The target is a nuclear transport factor 2 family protein from an unclassified Enterococcus: MKKSEETMVLMAYRNHYRWMIEADIEKLEQSLAPTFFLQHMSGLKQEKAVWLAEIASGGMNYLASHEDWVDTKIEGEKAELVGRNKVEAIIHENQGTWRLQLKMSFEKINGQWIILQAIASMY

The starting binder is a nanobody, numbered sequentially along its chain: QVQLVEYGGGSVQAGGYLRLSCVASGSISSILLRGWYRQAPGKERELVASIFSSGSIYYADSVKGRFTISRDNAKNTVYLQMNSLKPEDTAVYYCAAIPRKGKGKLYWGQGTQVTVSS

The two are predicted to dock like this:
């Protein structure tokens, strides 16, 4: 049970990156809590609707990622994940490669691990 | 080709109410009808209320308890019921939609003026 739940949380993390790169707004939306926010490296919290609009418009344009490291902790129907990817993106017309750490909280809702928030930093 | 058309704007006294609607037409299978934004003179466009595909809802703090968003999927329409209106609610209100997948343009209606007099 613990191993299969860990695999599901890892899949949710990896799908998050895939859907960001594909700009699959519908899949991203379904994977996020209604109160989801992304906390940027600046400390700014960006609400779900605003963040999805940035992905859809290309204001936050994820091009590729390479996963360096990921770790999860699961307690019942809650999970914490820290993931580290090298990310190629164009962010408001600034192209670069970032060593992006995401700290994510999850809750299992109706059999699905839903992302509650993501906190971005560099590693 | 997606078109969004807002209805229901106007002028009311403080404490009054208005109901906005937004009808989507065209290639609506390719979009997610999102909800409502507003832009007051000299300010940035701001999120007011969103309704997500799951039916879950988000409200900006400034409108919680006063505004209600709803959706009729059969009519491709999203509504905003605005109660207890205040002068600071004066703005152009825009209906918004986003693509289901892909990087492209956001979809906006032409906007409808809401003016609340003290």
């Amino acid at each position: 049970m613990k191993k299969s739940e860990e695999t599901m949380v890892l899949m949710a993390y990896r799908n998050h990156y895939r859907w960001m790169i594909e700009a699959d707004i519908e899949k991203l939306e379904q994977s996020l809590a209604p109160t989801f926010f992304l906390q940027h490296m600046s400390g700014l919290k960006q609400e779900k609707a605003v963040w999805l609009a940035e992905i859809a418009s290309g204001g936050m344009n994820y091009l590729a990622s390479h996963e360096d490291w990921v770790d999860t902790k699961i307690e019942g129907e809650k999970a914490e994940l820290v993931g580290r990817n090298k990310v190629e993106a164009i962010i408001h017309e600034n192209q670069g490669t970032w060593r992006l750490q995401l700290k994510m909280s999850f809750e299992k809702i109706n059999g699905q691990w839903i992302i509650l928030q993501a906190i971005a930093s560099m590693y | 080709q997606v078109q969004l058309v807002e209805y229901g704007g106007g002028s009311v006294q403080a404490g009054g109410y208005l109901r906005l609607s937004c009808v989507a037409s065209g290639s609506i299978s390719s979009i997610l009808l999102r909800g409502w934004y507003r832009q007051a003179p000299g300010k940035e466009r701001e999120l007011v209320a969103s309704i997500f595909s799951s039916g879950s809802i988000y409200y900006a703090d400034s409108v919680k308890g006063r505004f209600t968003i709803s959706r009729d999927n059969a009519k491709n329409t999203v509504y905003l019921q605005m109660n207890s209106l205040k002068p600071e609610d004066t703005a152009v209100y825009y209906c918004a939609a986003i693509p289901r997948k892909g990087k492209g343009k956001l979809y906006w209606g032409q906007g409808t003026q809401v003016t609340v007099s003290s």

The site is mostly helical, centred on target residues M20 to E29 and K48 to S57, with strand residues E47, N61 and Y62 alongside. It offers acidic side chains, small hydrophobic ones and accessible backbone. The nanobody meets it with all three CDR loops and framework residue L47. Every structure and binding change here is computed by a model, and none is measured. Each round mutates the parent sequence, meaning the best nanobody so far.

What does F52Y's added hydroxyl do when paired with a shorter residue at 100, in F52→Y + R100→H? In CDR2, F52 packs on target E29, K48 and A49. In CDR3, R100 has backbone hydrogen bonds with target I25 and E26, and a salt bridge to E26.

Result: The variant is predicted to bind far worse, and the model cannot place it reliably. Histidine is short and mostly uncharged, so losing the salt bridge is a plausible cause.

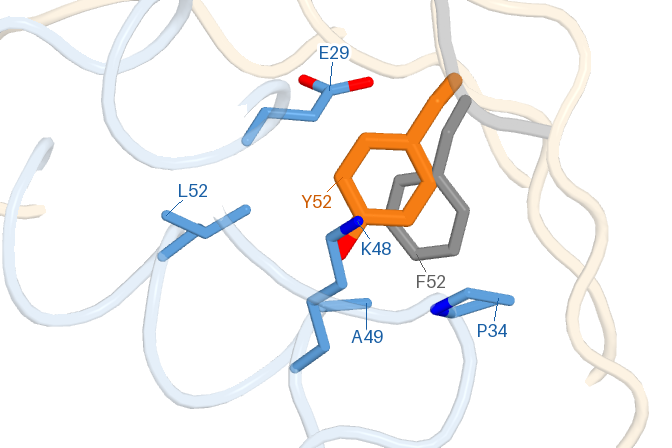
F52→Y is laid onto the parent's pose near target E29, K48 and A49, with the old side chain gray, the new one orange and the target blue. Dashes in these pictures mark polar contacts in a single prediction; the discussion ignores those that don't recur across predictions.

How does S56→V + G102→Y fare? S56 in CDR2 rests on target P34, while G102 in CDR3 hydrogen-bonds backbone to backbone with target A23.

Result: The pair is predicted to be very damaging, leaving no dependable pose. Tyrosine may crowd a close backbone approach, though valine could contribute too.

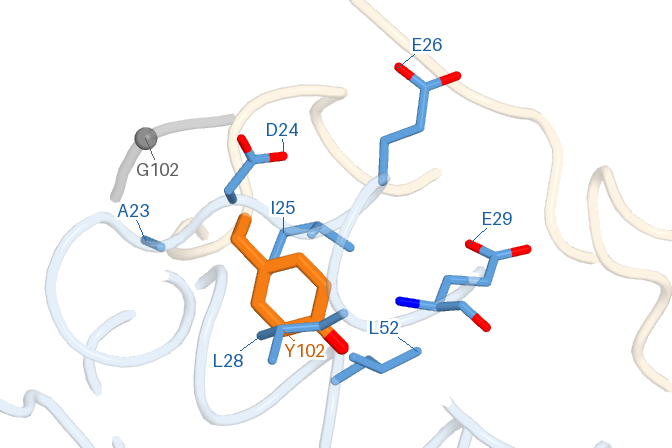
G102→Y is laid onto the parent's pose near target A23, D24 and I25.

What happens with I98→V + K105→G, both in CDR3? I98 packs on target I25, and K105 has no lasting contact.

Result: These mutations are predicted to strengthen binding greatly, and both enter the parent sequence. V98 packs on target A53, and G105 forms a backbone hydrogen bond with target A56. Nanobody F52 gains target L52 and Y58 gains A49, while nanobody R34 and S53 lose their bonds to target E29, and S56 leaves P34. Smaller residues may let the loop settle against the helix, but their individual shares are unknown.

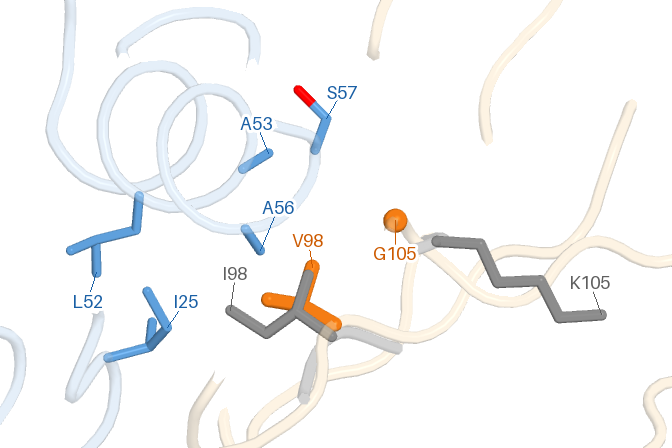
I98→V + K105→G is shown with target I25, A53 and A56.

Is there room for L32→F + K103→F? L32 in CDR1 packs on target I25, E26 and E29. K103 in CDR3 lies against target A23 and N61, hydrogen-bonding to N61 and the backbone of I21 and Y62.

Result: Predicted binding is much worse, with no convincing complex. Phenylalanine's side chain cannot donate lysine's hydrogen bonds, and a ring at 32 may also fit poorly.

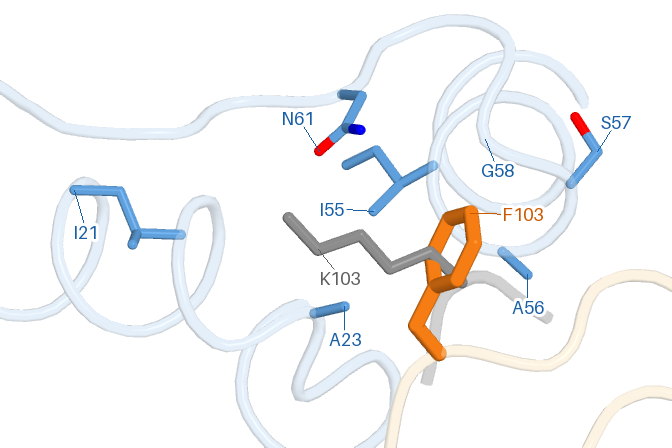
K103→F is laid onto the parent's pose near target I21, A23 and N61.

What about K103→G + G104→T? K103 makes the hydrogen bonds just described, and G104 only grazes target A56.

Result: This is predicted to weaken binding sharply, and the placement is uncertain. Removing the side chain at 103 probably costs an anchor, and branched threonine may restrict the turn.

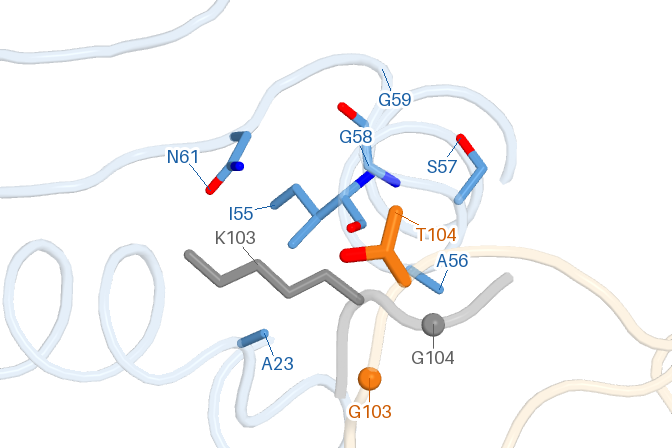
K103→G + G104→T is laid onto the parent's pose near target A23, A56 and N61.

How does the site respond to F52→K + L106→Q? F52 now covers target E29, K48, A49 and L52, and L106 in CDR3 packs on target A53, A56 and S57.

Result: The change is predicted to be highly damaging, and no trustworthy pose emerges. Both mutations put polar groups where greasy side chains pack, which likely suits this surface poorly.

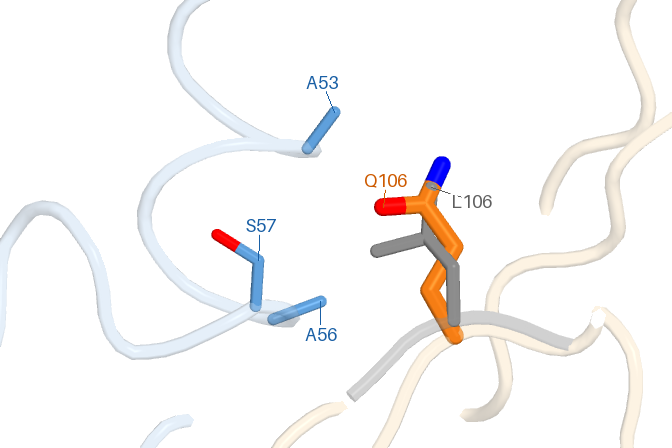
L106→Q is laid onto the parent's pose near target A53, A56 and S57.

What does G105→N do alone? The glycine holds a backbone hydrogen bond with target A56.

Result: The nanobody is predicted to bind far worse. N105 merely brushes target A56 and S57, the hydrogen bond is gone, and nanobody V98 loses target A53. The close approach seems to depend on glycine's small size or flexibility.

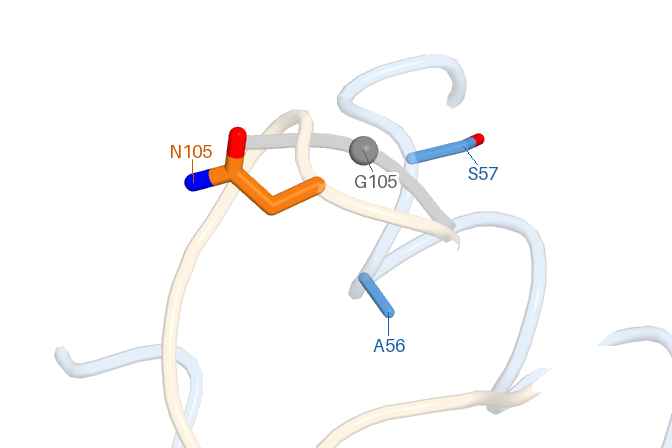
G105→N is shown with target A56 and S57.

What follows from S53→T + K103→R? Nanobody S53, in CDR2, no longer has a steady contact, while K103 hydrogen-bonds to target I21, N61 and Y62.

Result: The pair is predicted to be advantageous, and both mutations are kept. T53 stays uninvolved and R103 keeps lysine's partners, so the contacts do not explain the gain. Arginine's broad donor group may suit those acceptors, but neither mutation is tested alone.

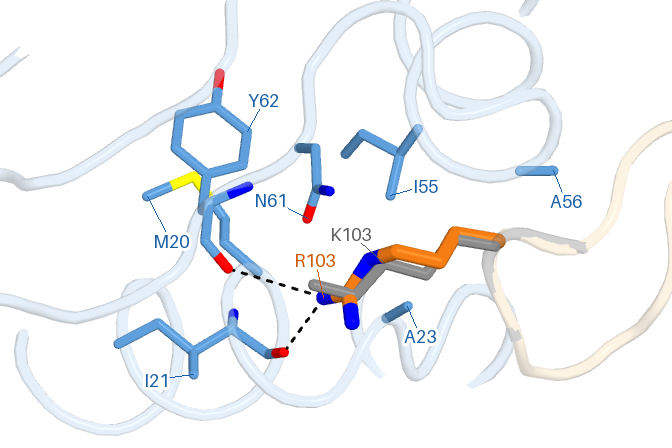
K103→R is shown with target I21, A23, N61 and Y62.

Where does V98→R + K101→W lead? V98 packs on target A53, and K101 in CDR3 lies against target D24.

Result: Binding is predicted to weaken greatly, with no reliable pose. Arginine may be too long for the space by A53, and tryptophan removes a positive charge beside an acidic residue.

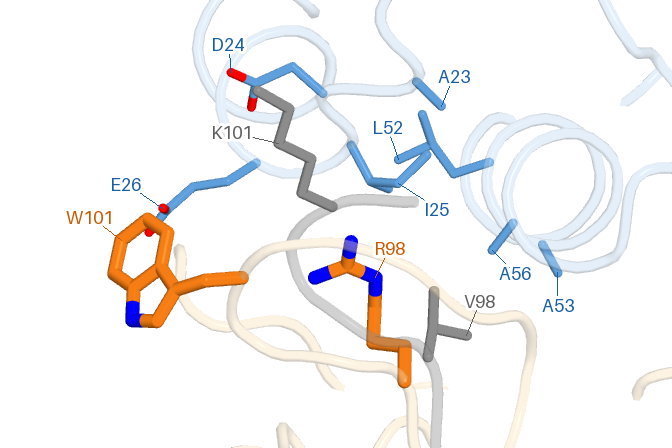
V98→R + K101→W is laid onto the parent's pose near target D24, I25 and A53.

What is the effect of G102→I + G105→R? These glycines make backbone hydrogen bonds with target A23 and A56, respectively.

Result: The variant is predicted to bind much worse and cannot be docked with confidence. Bulky side chains could obstruct both backbone contacts.

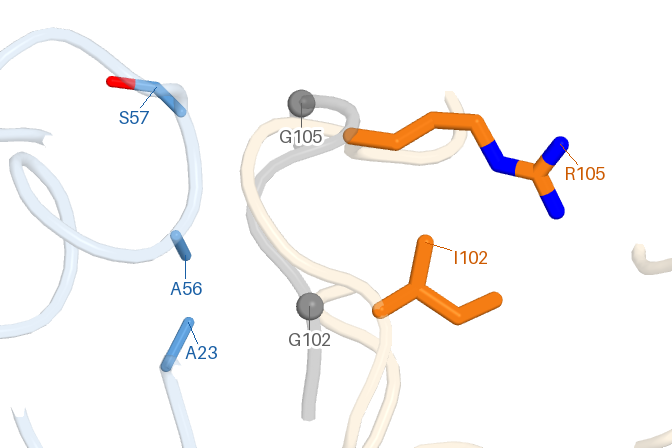
G102→I + G105→R is shown with target A23, A56 and S57.

How does Y58→L + L106→A compare? Y58 in CDR2 packs on target E47, A49 and V50, and L106 covers target A53, A56 and S57.

Result: This is predicted to be strongly damaging. L58 only skims target P34, E47 and A49, A106 has no steady partner, and nanobody L47 loses target A49. The smaller side chains apparently leave the helix poorly covered.

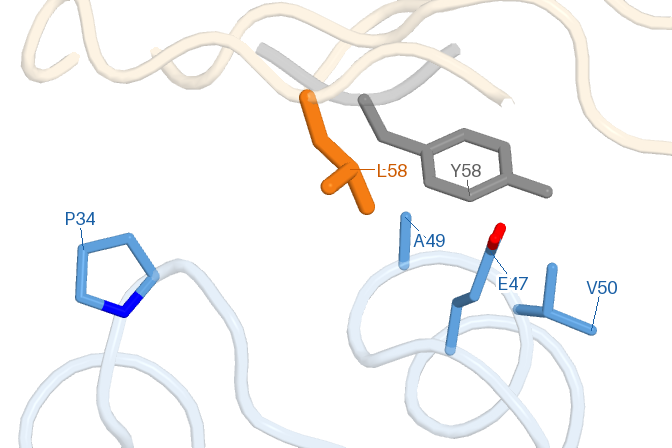
Y58→L is shown with target E47, A49 and V50.

What does G105→R do by itself, at the backbone contact with target A56?

Result: It is predicted to weaken binding substantially. R105 keeps no steady contact, so this mutation could account for much of the loss in its earlier pairing with G102→I.

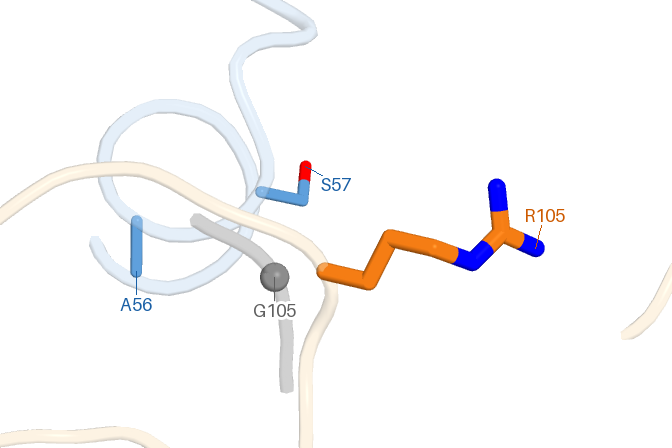
G105→R is shown with target A56 and S57.

How do opposite charges behave in G102→E + G105→K? The glycines again start out bonded to the backbone of target A23 and A56.

Result: Predicted binding is far worse, and the pose is unresolved. Lysine undoes the earlier change at 105, and glutamate may be repelled by target E22, D24 and E26.

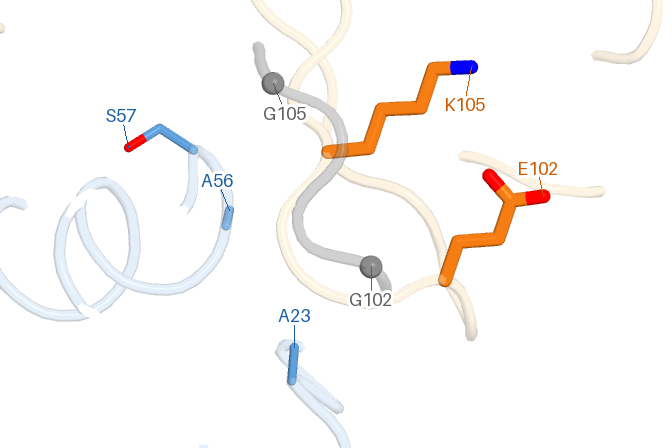
G102→E + G105→K is shown with target A23, A56 and S57.

What comes of Y58→T + R100→Y? Y58 packs on target E47, A49 and V50, while R100 has its salt bridge to target E26 and backbone bonds with I25 and E26.

Result: The pair is predicted to be very damaging, with no credible placement. It gives up a broad ring at 58 and a charge at 100, and either could matter.

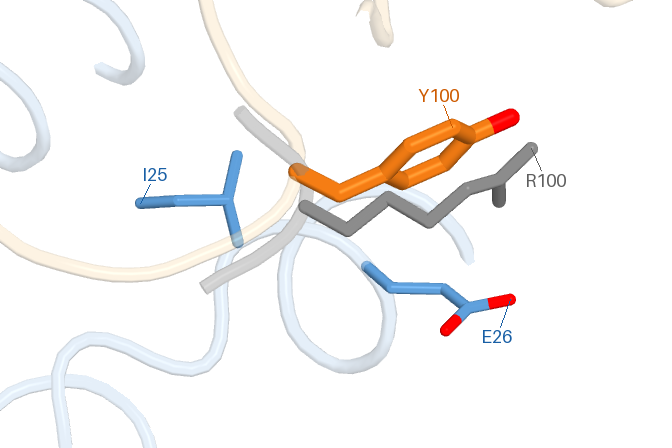
R100→Y is shown with target I25 and E26.

What about the neighbours G105→D + L106→V? G105 bonds to target A56, and L106 packs on target A53, A56 and S57.

Result: The nanobody is predicted to bind much worse, and the model finds no firm pose. Aspartate likely disturbs the backbone approach, while valine has less reach than leucine.

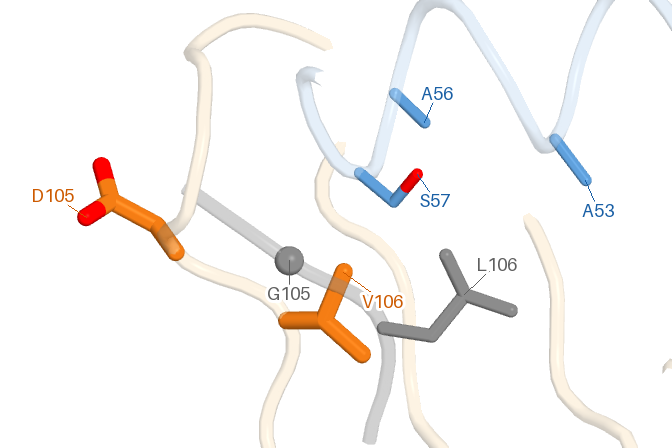
G105→D + L106→V is shown with target A53, A56 and S57.

How does the helix take V98→I + L106→Y? Both parent residues touch target A53, and L106 also reaches A56 and S57.

Result: These mutations are predicted to weaken binding greatly, without a dependable pose. Isoleucine is compatible with the starting complex, so tyrosine's bulk is a suspect, though the two may crowd each other.

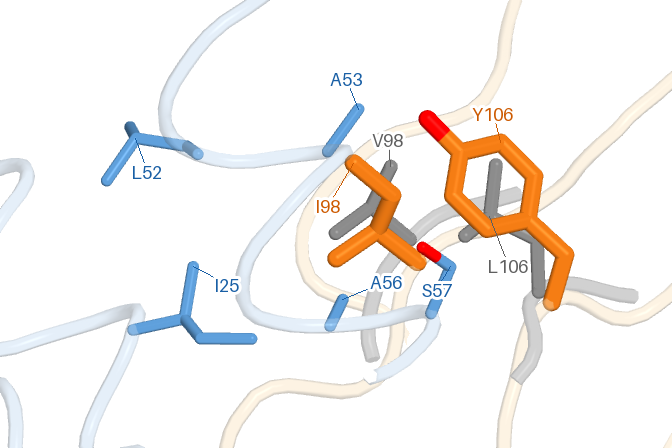
V98→I + L106→Y is shown with target I25, A53 and A56.

What does L33→M change? This CDR1 leucine has no steady contact with the target.

Result: The variant is predicted to bind better and becomes the parent sequence. M33 packs on target A49, although nanobody P99 loses target A56. Methionine's longer, flexible chain probably reaches surface that leucine cannot.

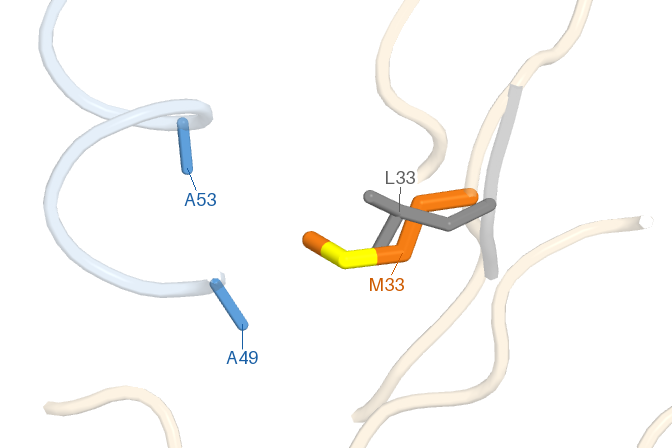
L33→M is shown with target A49 and A53.

How does F52→Y + G105→S fare? F52 packs on target E29, A49 and L52, and G105 bonds to the backbone of target A56.

Result: The change is predicted to be highly damaging. Y52 keeps the same partners, but S105 has no steady contact and nanobody M33 loses target A49. Serine is the likelier cause, given the other replacements at 105, though tyrosine is not cleared.

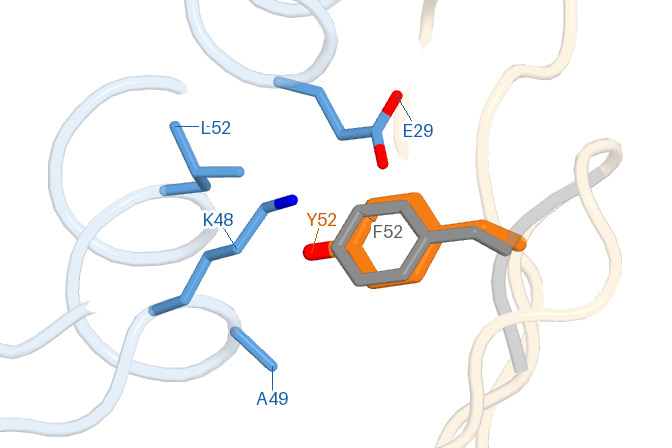
F52→Y is shown with target E29, A49 and L52.

The best design carries L33→M + S53→T + I98→V + K103→R + K105→G. It has a confidently modelled interface and is predicted to bind far better than the start: QVQLVEYGGGSVQAGGYLRLSCVASGSISSILMRGWYRQAPGKERELVASIFTSGSIYYADSVKGRFTISRDNAKNTVYLQMNSLKPEDTAVYYCAAVPRKGRGGLYWGQGTQVTVSS

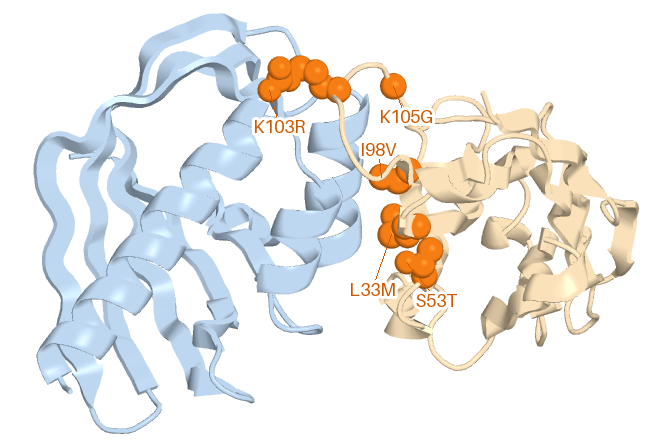
The final complex has the target in pale blue, the nanobody in pale orange and the side chains that differ from the start as orange spheres.

For this target, the predictions favor a CDR3 that lies backbone to backbone against the surface, with glycine at 102 facing target A23 and at 105 facing target A56. The evidence is firmest at 105, where both single replacements are predicted to do heavy damage. They also favor long, basic side chains: R100 for target E26, K101 beside target D24, and R103 donating hydrogen bonds to target I21, N61 and Y62.

Along the target helix from A49 to S57, the predictions favor well-fitted hydrophobic cover from nanobody M33, L47, F52, Y58, V98 and L106, with L32 against target I25. They argue against adding a side chain at either glycine, removing the basic groups, shrinking Y58, or making L106 polar, smaller or bulkier, although most of these cautions rest on paired mutations.